The target is the divergent 4Fe-4S mono-cluster domain-containing protein from Staphylococcaceae, and the binder is a nanobody. Residues are numbered sequentially along each chain as shown.

Target sequence: MAKQYTGNDIDVFFEPKRCIHAAECVKNLPSVFDTSKRPWVDPSQSDADTIARVVELCPSGALTYNRKDGAPNEHHDHTEVTIGDNNEIYLRGEATIKWNDETIYVNRAILKGDANTKEYPFYTKNN

Starting nanobody: EVQLVESGGGLVQAGGSLRLSCVASGIISRFAVQAWYRQPPGNERDWVATIMAGYTKYADSVKGRFTVSRDNAKNTLYLQMNSLEPEDTATYYCWDDDIDIWGQGTLVTVSS

This is the structural model for those sequences.
């Protein structure tokens, strides 16, 4: 279940189960993302534009945001798919993920196409 | 409900070592933000160390002496404490970002 960290102009949401690269936001905006504090996210410590930009650096979509200052939420003109060295599938851009009877809307995600095992992400092969 | 239970505390001489354990009673995410805190007698709880996925961070006072780690198969968080000093005497608590409650803690007493 995603946790909400409320700010003045922007709220930040964190879904721990999706977090596999935790360092980007901590490195880039330690005033807001500080694992020595509880809560570890404090959106009041920076402006909404900076927070949004840093959240979008985190590849997994474990961090998302909602703007309350009238500025647009995350948007990408094109959805980019990258196949990682360990068969991760990186999505950067708007996508709908359908799994069983669930529909999940994302702007960023990392899908793990590992050995459960009959569903390999398609990729146009030149190998 | 998921609960966290600390153990492994005790009396140890300065320079000694202890390993603390924190066992979750339910299923928790191995990628959750988890931390150790300590409360010296008569003082507030102070942050000690955090683990989140592969990322670790330590308070300056414990860097190089303490190591935080996880065993995901056992739902267990560890704190290895080496080169203990009397100033490390405290009740140690674990914390998990999904569970926002504290256990009873485990007492560590470091004698000179």

Every structure and every binding outcome described here is a computer prediction, not a laboratory measurement.

Problem: The first round tries Asp97→Leu in CDR3 of the nanobody. Asp97 forms a salt bridge with the target's Lys3, hydrogen-bonds to Tyr5, and also uses its own backbone to hydrogen-bond to Lys3. What happens when the acid becomes a greasy side chain?

Solution: The mutation is expected to reduce affinity sharply, and the starting design stays in place. The model finds no dependable placement for the variant, so new contacts cannot be read. A likely reason is that leucine has no charge to pair with Lys3.

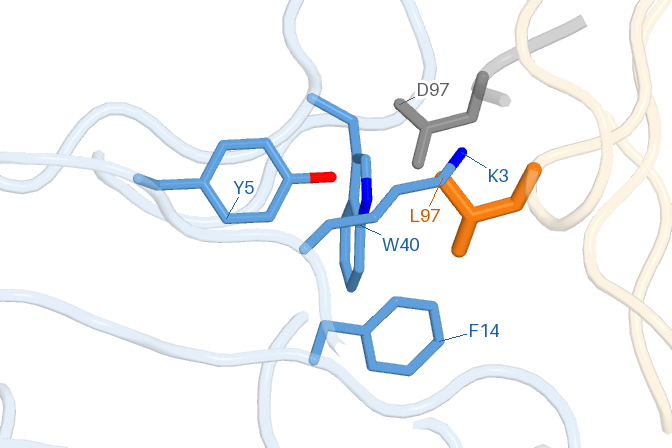
Close-up of Asp97→Leu, with the old side chain gray, the new one orange and the target's Lys3, Tyr5, Phe14 and Trp40 blue. Throughout, dashed lines are the polar contacts of just the one model drawn; only those that persist from model to model count as bonds in the text.

Problem: This round pairs Ser29→Arg in CDR1 with Asp100→Thr in CDR3. Ser29 has no lasting contact with the target, while Asp100 forms a salt bridge with the target's Arg38. How does the pair fare?

Solution: The modelled interface deteriorates badly, and neither mutation is kept. No trustworthy pose emerges. Threonine cannot replace the charge of Asp100, which may contribute, but the two changes came together and the blame cannot be divided.

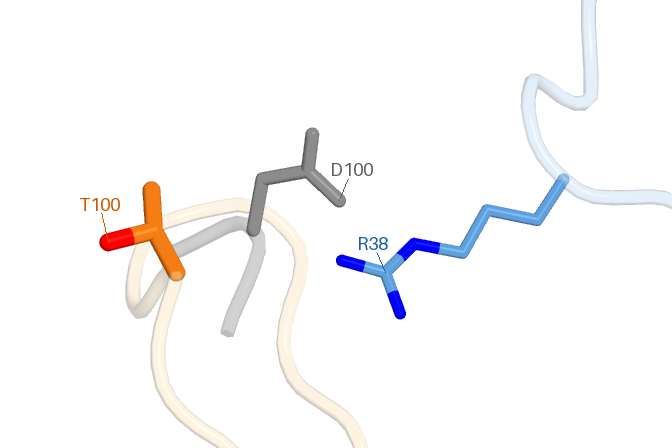
Close-up of Asp100→Thr, with the target's Arg38 drawn.

Problem: Now Ser29→Lys is tried alone. Ser29 still makes no steady contact, though the target's Pro16 and Lys17 lie nearby. Does a long, positively charged side chain help here?

Solution: It is computed to be unfavorable, by a plain margin, so Ser29 remains. The variant's own binding position is too uncertain to give new contacts. One possible reason is repulsion between the new lysine and the target's Lys17, both positively charged.

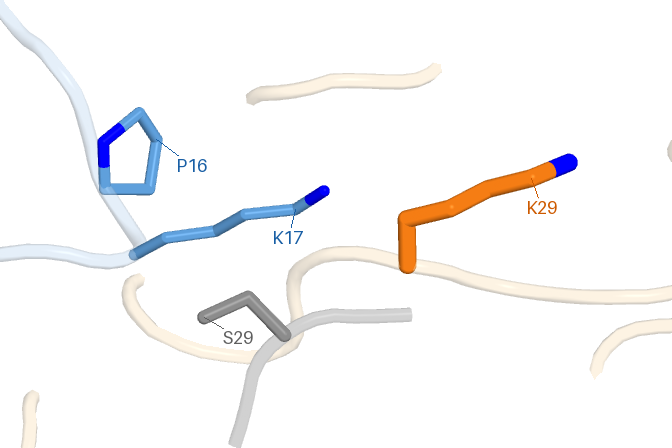
Close-up of Ser29→Lys, the variant laid onto the earlier design's pose, with the target's Pro16 and Lys17 drawn.

Problem: The next mutation is Tyr55→Arg in CDR2. The tyrosine rests against the target's Val26, on a helix, and Thr35, in a loop. Can arginine take over?

Solution: A large loss of affinity is predicted, and the best design so far is unchanged. The prediction does not settle on a reliable complex, so there are no replacement contacts to examine and the cause stays open.

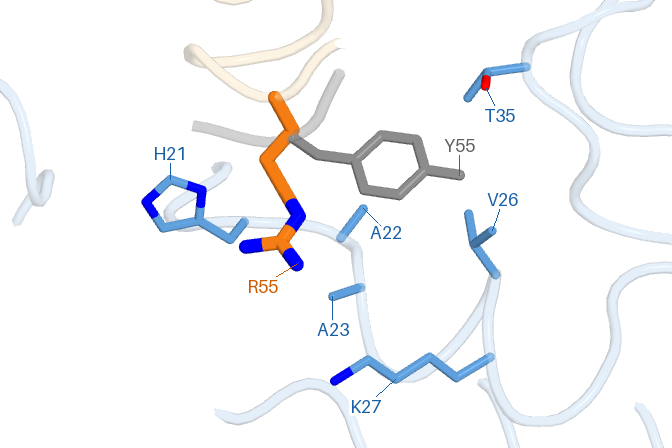
Close-up of Tyr55→Arg, with the target's His21, Ala22, Ala23, Val26, Lys27 and Thr35 drawn.

Problem: Two mutations arrive together: Phe31→Leu in CDR1 and Thr50→Asn in CDR2. Phe31 only grazes the target's Pro16 and Lys17. Thr50 sits against Thr35, and its side chain hydrogen-bonds to that residue's backbone. What does the pair do?

Solution: The combination is computed to be strongly unfavorable and is dropped. Without a credible pose, it is unclear whether asparagine keeps any of threonine's contacts, or which mutation does the damage.

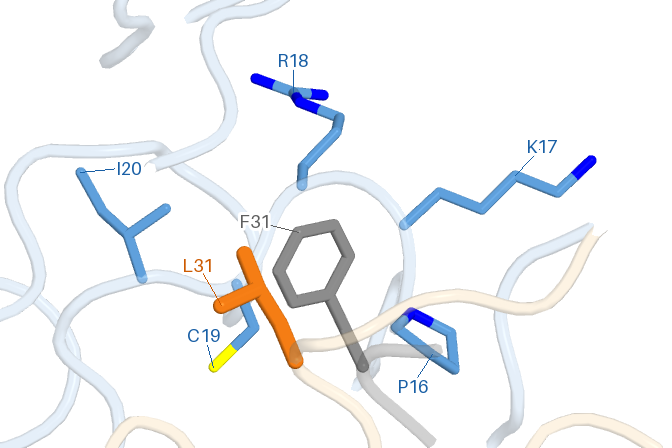
Close-up of Phe31→Leu, with the target's Pro16, Lys17, Arg18, Cys19 and Ile20 drawn.

Problem: This round combines Phe31→Asn in CDR1 with Met52→Leu in CDR2. Phe31 has only slight contact with Pro16 and Lys17; Met52 nestles among the target's Phe14, Cys19, Ala22 and Trp40. What does this exchange bring?

Solution: The pair is expected to enhance affinity, and both mutations enter the best design so far. The Asn31 side chain now hydrogen-bonds to the backbone of Cys19, which a phenylalanine side chain could not do; that may help. Leu52 keeps Phe14, Ala22 and Trp40 but not Cys19. Elsewhere, Ser29 gains contact with Pro16 and Val33 loses Phe14. The benefit belongs to the pair, not to either change alone.

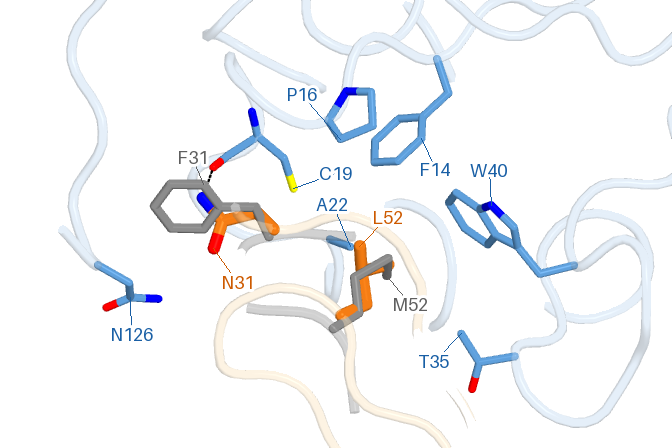
Close-up of Met52→Leu and Phe31→Asn, with the target's Phe14, Pro16, Cys19, Ala22, Thr35, Trp40 and Asn126 drawn.

Problem: Leu52→Glu in CDR2 is joined by Trp95→Phe in CDR3. Leu52 lies against the target's Phe14, Ala22 and Trp40, and Trp95 covers Arg38. How well does the interface take both?

Solution: The modelled interface deteriorates greatly, so Leu52 and Trp95 stay. The complex is no longer placed with any confidence. A charged glutamate suits a largely hydrophobic setting poorly, a plausible reason, though the share owed to Trp95→Phe is unknown.

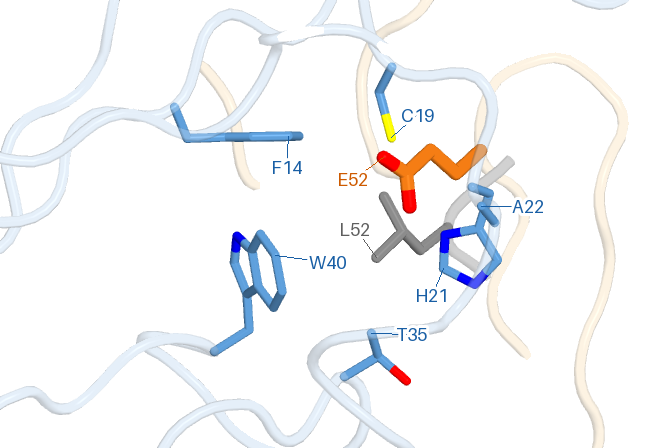
Close-up of Leu52→Glu, with the target's Phe14, Cys19, His21, Ala22, Thr35 and Trp40 drawn.

Problem: Position 55 returns with Tyr55→Glu. As before, the tyrosine touches Val26 and Thr35 of the target. What does an acid do in its place?

Solution: Affinity is expected to be about the same, and Tyr55 is retained. Glu55 makes no lasting contact, so the tyrosine's packing appears to add little overall in this prediction.

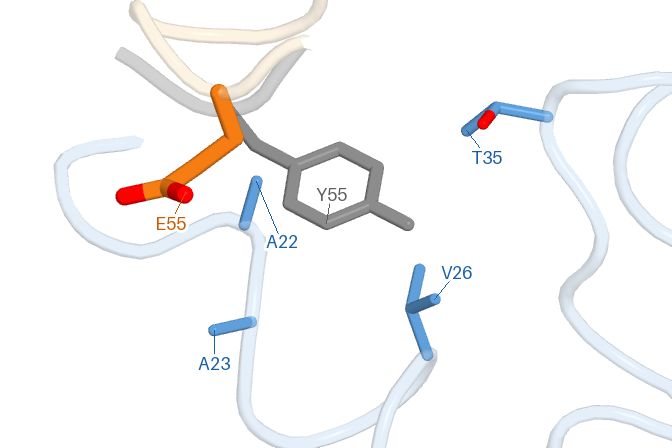
Close-up of Tyr55→Glu, with the target's Ala22, Ala23, Val26 and Thr35 drawn.

Problem: Two neighbors in CDR1 change at once: Ser29→Leu and Arg30→Ala. Ser29 touches the target's Pro16, while Arg30 has only slight contact with Pro16 and Lys17. Where does this lead?

Solution: The pair is computed to be unfavorable, and neither mutation is carried forward. Neither new side chain holds a steady contact, and the binder's Ala32 also leaves Pro16. Ala53 does gain contact with Cys19. Lost contact around Pro16 may explain the result, but the mutations are not separated.

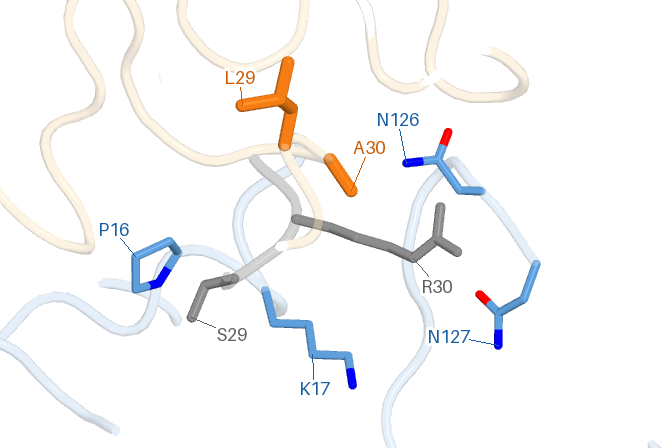
Close-up of Arg30→Ala and Ser29→Leu, with the target's Pro16, Lys17, Asn126 and Asn127 drawn.

Problem: Asn31→Gly removes the side chain at position 31 in CDR1. That side chain hydrogen-bonds to the backbone of the target's Cys19. How much does it matter?

Solution: The mutation is expected to reduce affinity, and Asn31 stays. Gly31 merely brushes Pro16. Ser29 loses its Pro16 contact, and Asp97 its hydrogen bond to Tyr5. Glycine has no side chain with which to keep the Cys19 bond, a likely part of the loss.

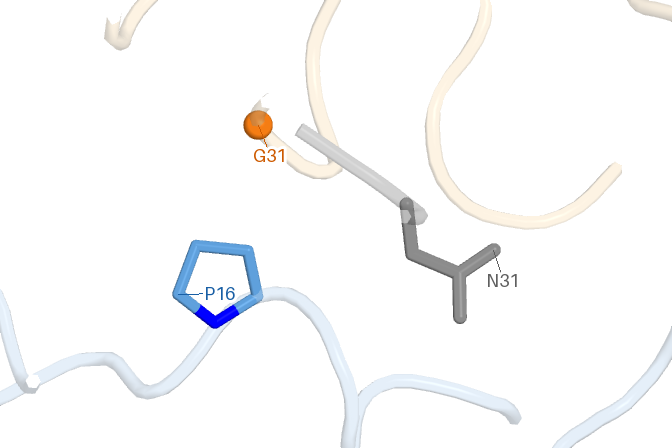
Close-up of Asn31→Gly, the old binder laid onto the new pose, with the target's Pro16 drawn.

Problem: Val33→Leu makes a modest enlargement in CDR1. Val33 rests on the target's Trp40. What does the extra bulk do?

Solution: The modelled interface improves, and Leu33 joins the best design so far. It touches Thr35 as well as Trp40, and Ala53 gains Cys19. The salt bridge between Asp100 and Arg38 disappears, yet the overall prediction is still better. The larger hydrophobic side chain probably helps by covering more of the target.

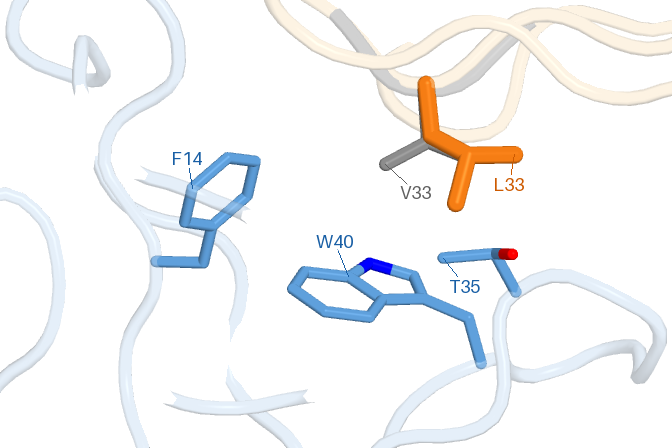
Close-up of Val33→Leu, with the target's Phe14, Thr35 and Trp40 drawn.

Problem: Asp98→Phe replaces an acid in CDR3 with an aromatic ring. Asp98 lies against the target's Pro16. What does the ring find there?

Solution: This mutation is computed to be favorable and is carried forward. Phe98 reaches Met1, Ala2 and Lys3 while keeping Pro16. Its larger hydrophobic surface likely suits Met1, Ala2 and Pro16 better than a charged side chain does.

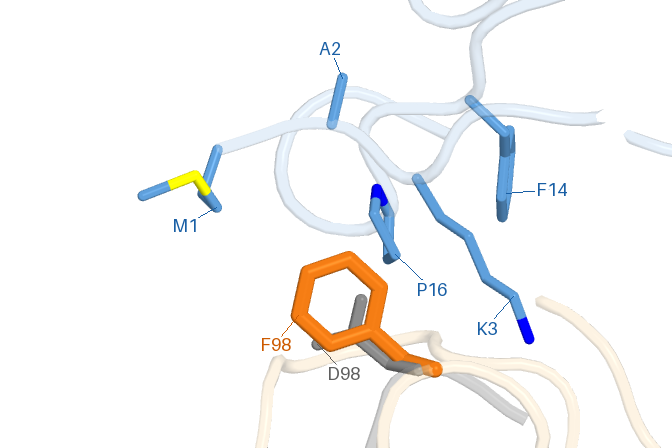
Close-up of Asp98→Phe, with the target's Met1, Ala2, Lys3, Phe14 and Pro16 drawn.

Problem: Arg30→Ala is now tested by itself in CDR1. Arg30 shares a backbone-to-backbone hydrogen bond with the target's Lys17 and also hydrogen-bonds to Asn126. Are these contacts essential?

Solution: Little change in affinity is predicted, and the best design so far keeps Arg30. Ala30 has no steady contact with the target, so the lost hydrogen bonds seem to contribute little on balance.

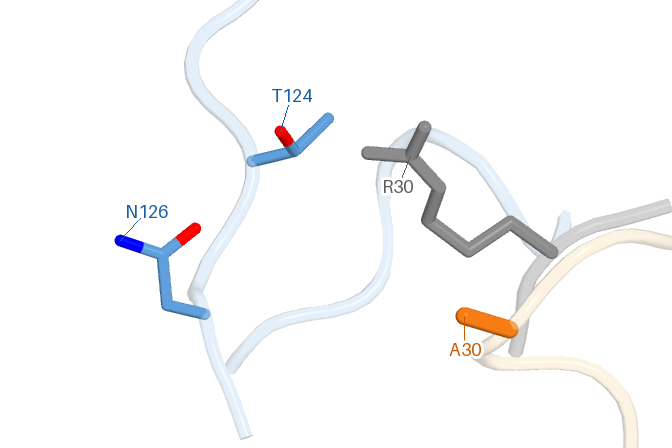
Close-up of Arg30→Ala, with the target's Thr124 and Asn126 drawn.

Problem: Ser29→Val in CDR1 is paired with Tyr55→Asp in CDR2. Ser29 touches Pro16; Tyr55 touches Val26 and Thr35. How does the new pair balance out?

Solution: The modelled interface neither improves nor deteriorates clearly, so both original residues remain. Val29 keeps Pro16, and Asp55 hydrogen-bonds to His21 and to the backbone of Ala22. Against that, Asn31 loses its bond to Cys19, and Asp97 loses Trp40. These gains and losses may offset one another.

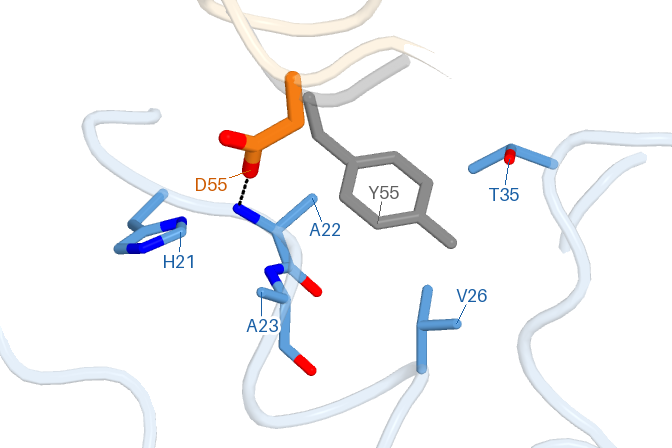
Close-up of Tyr55→Asp, with the target's His21, Ala22, Ala23, Val26 and Thr35 drawn.

Problem: Ser29→Ala accompanies Lys57→Thr in CDR2. Ser29 lies on Pro16, while Lys57 forms a salt bridge with the target's Asp34 and packs against Ser36. Can the interface manage without that charge?

Solution: The pair is computed to be roughly neutral and is not adopted. Ala29 still meets Pro16, and Thr57 hydrogen-bonds to Thr35. Trp47 gains Thr35 as Tyr55 loses it. The new polar contact may partly make up for the missing salt bridge.

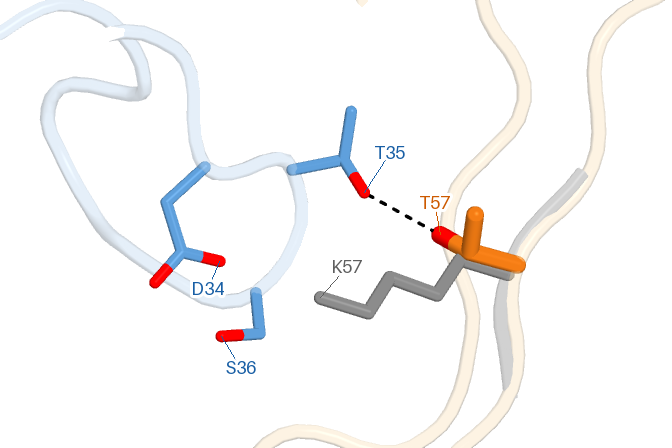
Close-up of Lys57→Thr, with the target's Asp34, Thr35 and Ser36 drawn.

Problem: Asn31→Ile places a branched hydrophobic side chain at position 31. Asn31 is hydrogen-bonded to the backbone of Cys19. Can bulk stand in for polarity?

Solution: Affinity is expected to fall, and Asn31 is kept. Ile31 finds no stable contact; Ser29 also loses Pro16, and Phe98 loses Ala2. Isoleucine's side chain cannot hydrogen-bond to Cys19, which probably contributes.

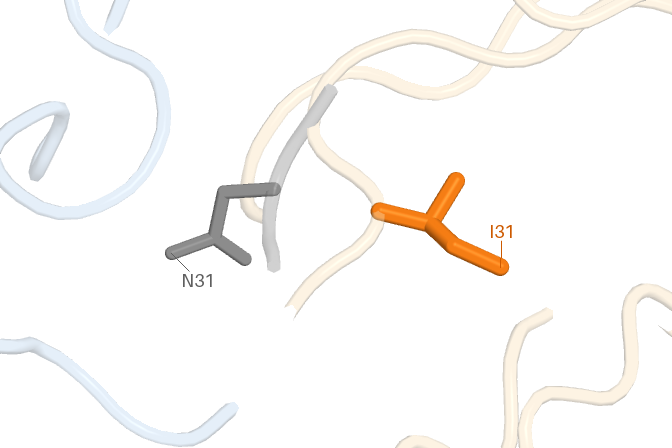
Close-up of Asn31→Ile, the old binder laid onto the new pose, with no target residue close enough to be drawn.

Problem: Asp97→Phe tests an aromatic ring in CDR3. Asp97 has its salt bridge and backbone hydrogen bond to Lys3, hydrogen bonds to Tyr5 and Trp40, and packing on Trp40. What survives?

Solution: The mutation is computed to be highly unfavorable, and Asp97 stays. Phe97 keeps the backbone bond to Lys3 and touches Arg38 and Trp40, but contacts elsewhere shrink: Ala32 leaves Pro16, Leu33 leaves Thr35 and Leu52 leaves Phe14. Losing the negative charge opposite Lys3 is a likely cause.

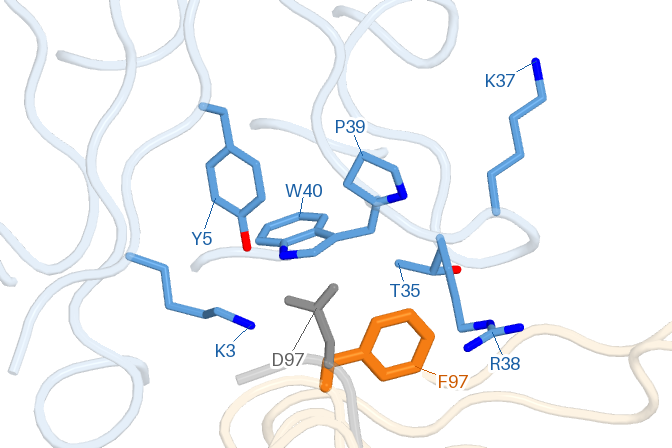
Close-up of Asp97→Phe, with the target's Lys3, Tyr5, Thr35, Lys37, Arg38, Pro39 and Trp40 drawn.

Problem: Asn31→Leu and Leu33→Phe alter CDR1 together. Asn31 bonds to the backbone of Cys19, and Leu33 covers Thr35 and Trp40. What does the greasier pair do?

Solution: The modelled interface worsens markedly, and the pair is rejected. Leu31 has no steady contact, although Phe33 retains both of its neighbors. Ser29 loses Pro16 and Asp97 its bond to Trp40, despite new contacts from Leu52 to Cys19 and Ala53 to Ile20. The missing Cys19 bond may matter, but the effects cannot be separated.

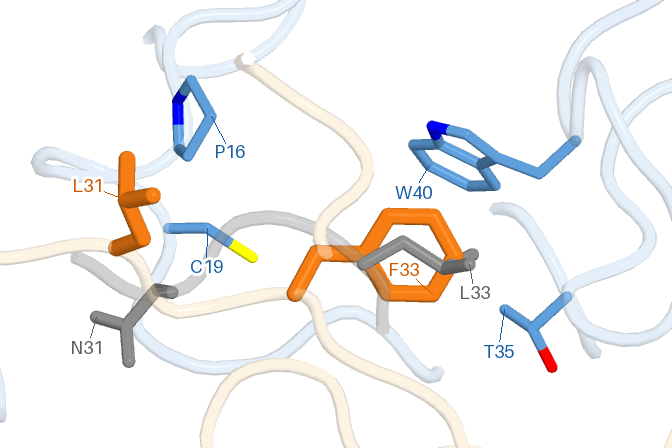
Close-up of Leu33→Phe and Asn31→Leu, with the target's Pro16, Cys19, Thr35 and Trp40 drawn.

Problem: Tyr55→Met in CDR2 is combined with Asp100→Tyr in CDR3. Tyr55 touches Val26 and Thr35; Asp100 now has only marginal contact with Lys3 and Arg38. Does the pair add useful surface?

Solution: It is expected to reduce affinity, so neither mutation is accepted. Met55 spreads over His21, Ala22, Ala23 and Val26, while Tyr100 adds only a light touch on Pro39. Asp97 loses its hydrogen bond to Trp40. The added contacts do not explain the poorer prediction.

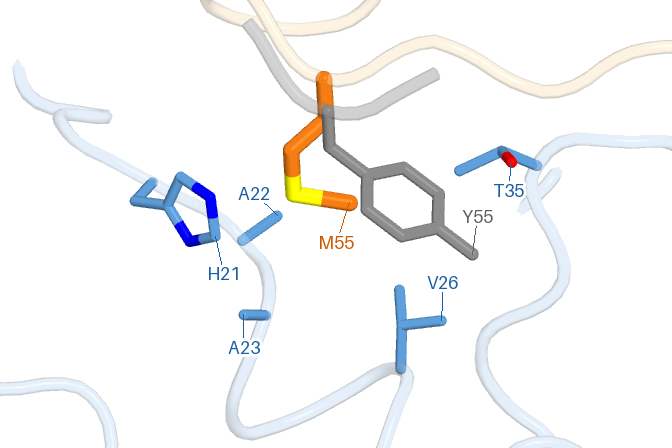
Close-up of Tyr55→Met, with the target's His21, Ala22, Ala23, Val26 and Thr35 drawn.

The best design overall is the one that carries Phe31→Asn, Met52→Leu, Val33→Leu and Asp98→Phe. Its affinity is predicted to be far better than the starting design's, with moderate confidence in the modelled interface.

Final nanobody: EVQLVESGGGLVQAGGSLRLSCVASGIISRNALQAWYRQPPGNERDWVATILAGYTKYADSVKGRFTVSRDNAKNTLYLQMNSLEPEDTATYYCWDDFIDIWGQGTLVTVSS

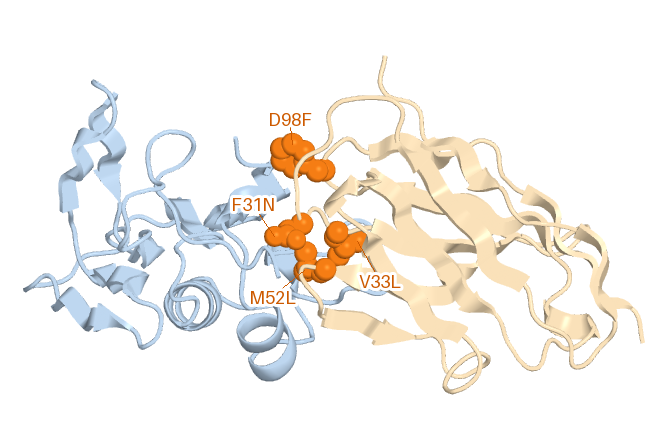
The whole final complex, target pale blue and binder pale orange, with the side chains that differ from the start as orange spheres.

What does this target want from a binder? The predictions favor an acid at binder position 97, facing the target's Lys3; both hydrophobic replacements are strongly unfavorable. They favor Asn31 over glycine or isoleucine, probably for its bond to Cys19, though one neutral pair loses that bond. Leu33 is preferred to valine beside Trp40, and Phe98 to aspartate near Met1, Ala2 and Pro16. Leu52 fits the hydrophobic patch of Phe14, Ala22 and Trp40, but its benefit is known only alongside Asn31.

Other positions look more forgiving. Arg30 can become alanine, and Tyr55 glutamate, with little predicted change; arginine at 55 is best avoided. At position 29, lysine is unfavorable, while alanine and valine appear only in neutral pairs. Thr57 is likewise tolerated in a pair. Keeping Thr50, Trp95 and Asp100 is the cautious choice, since their replacements appear only in losing pairs and their separate effects are unknown.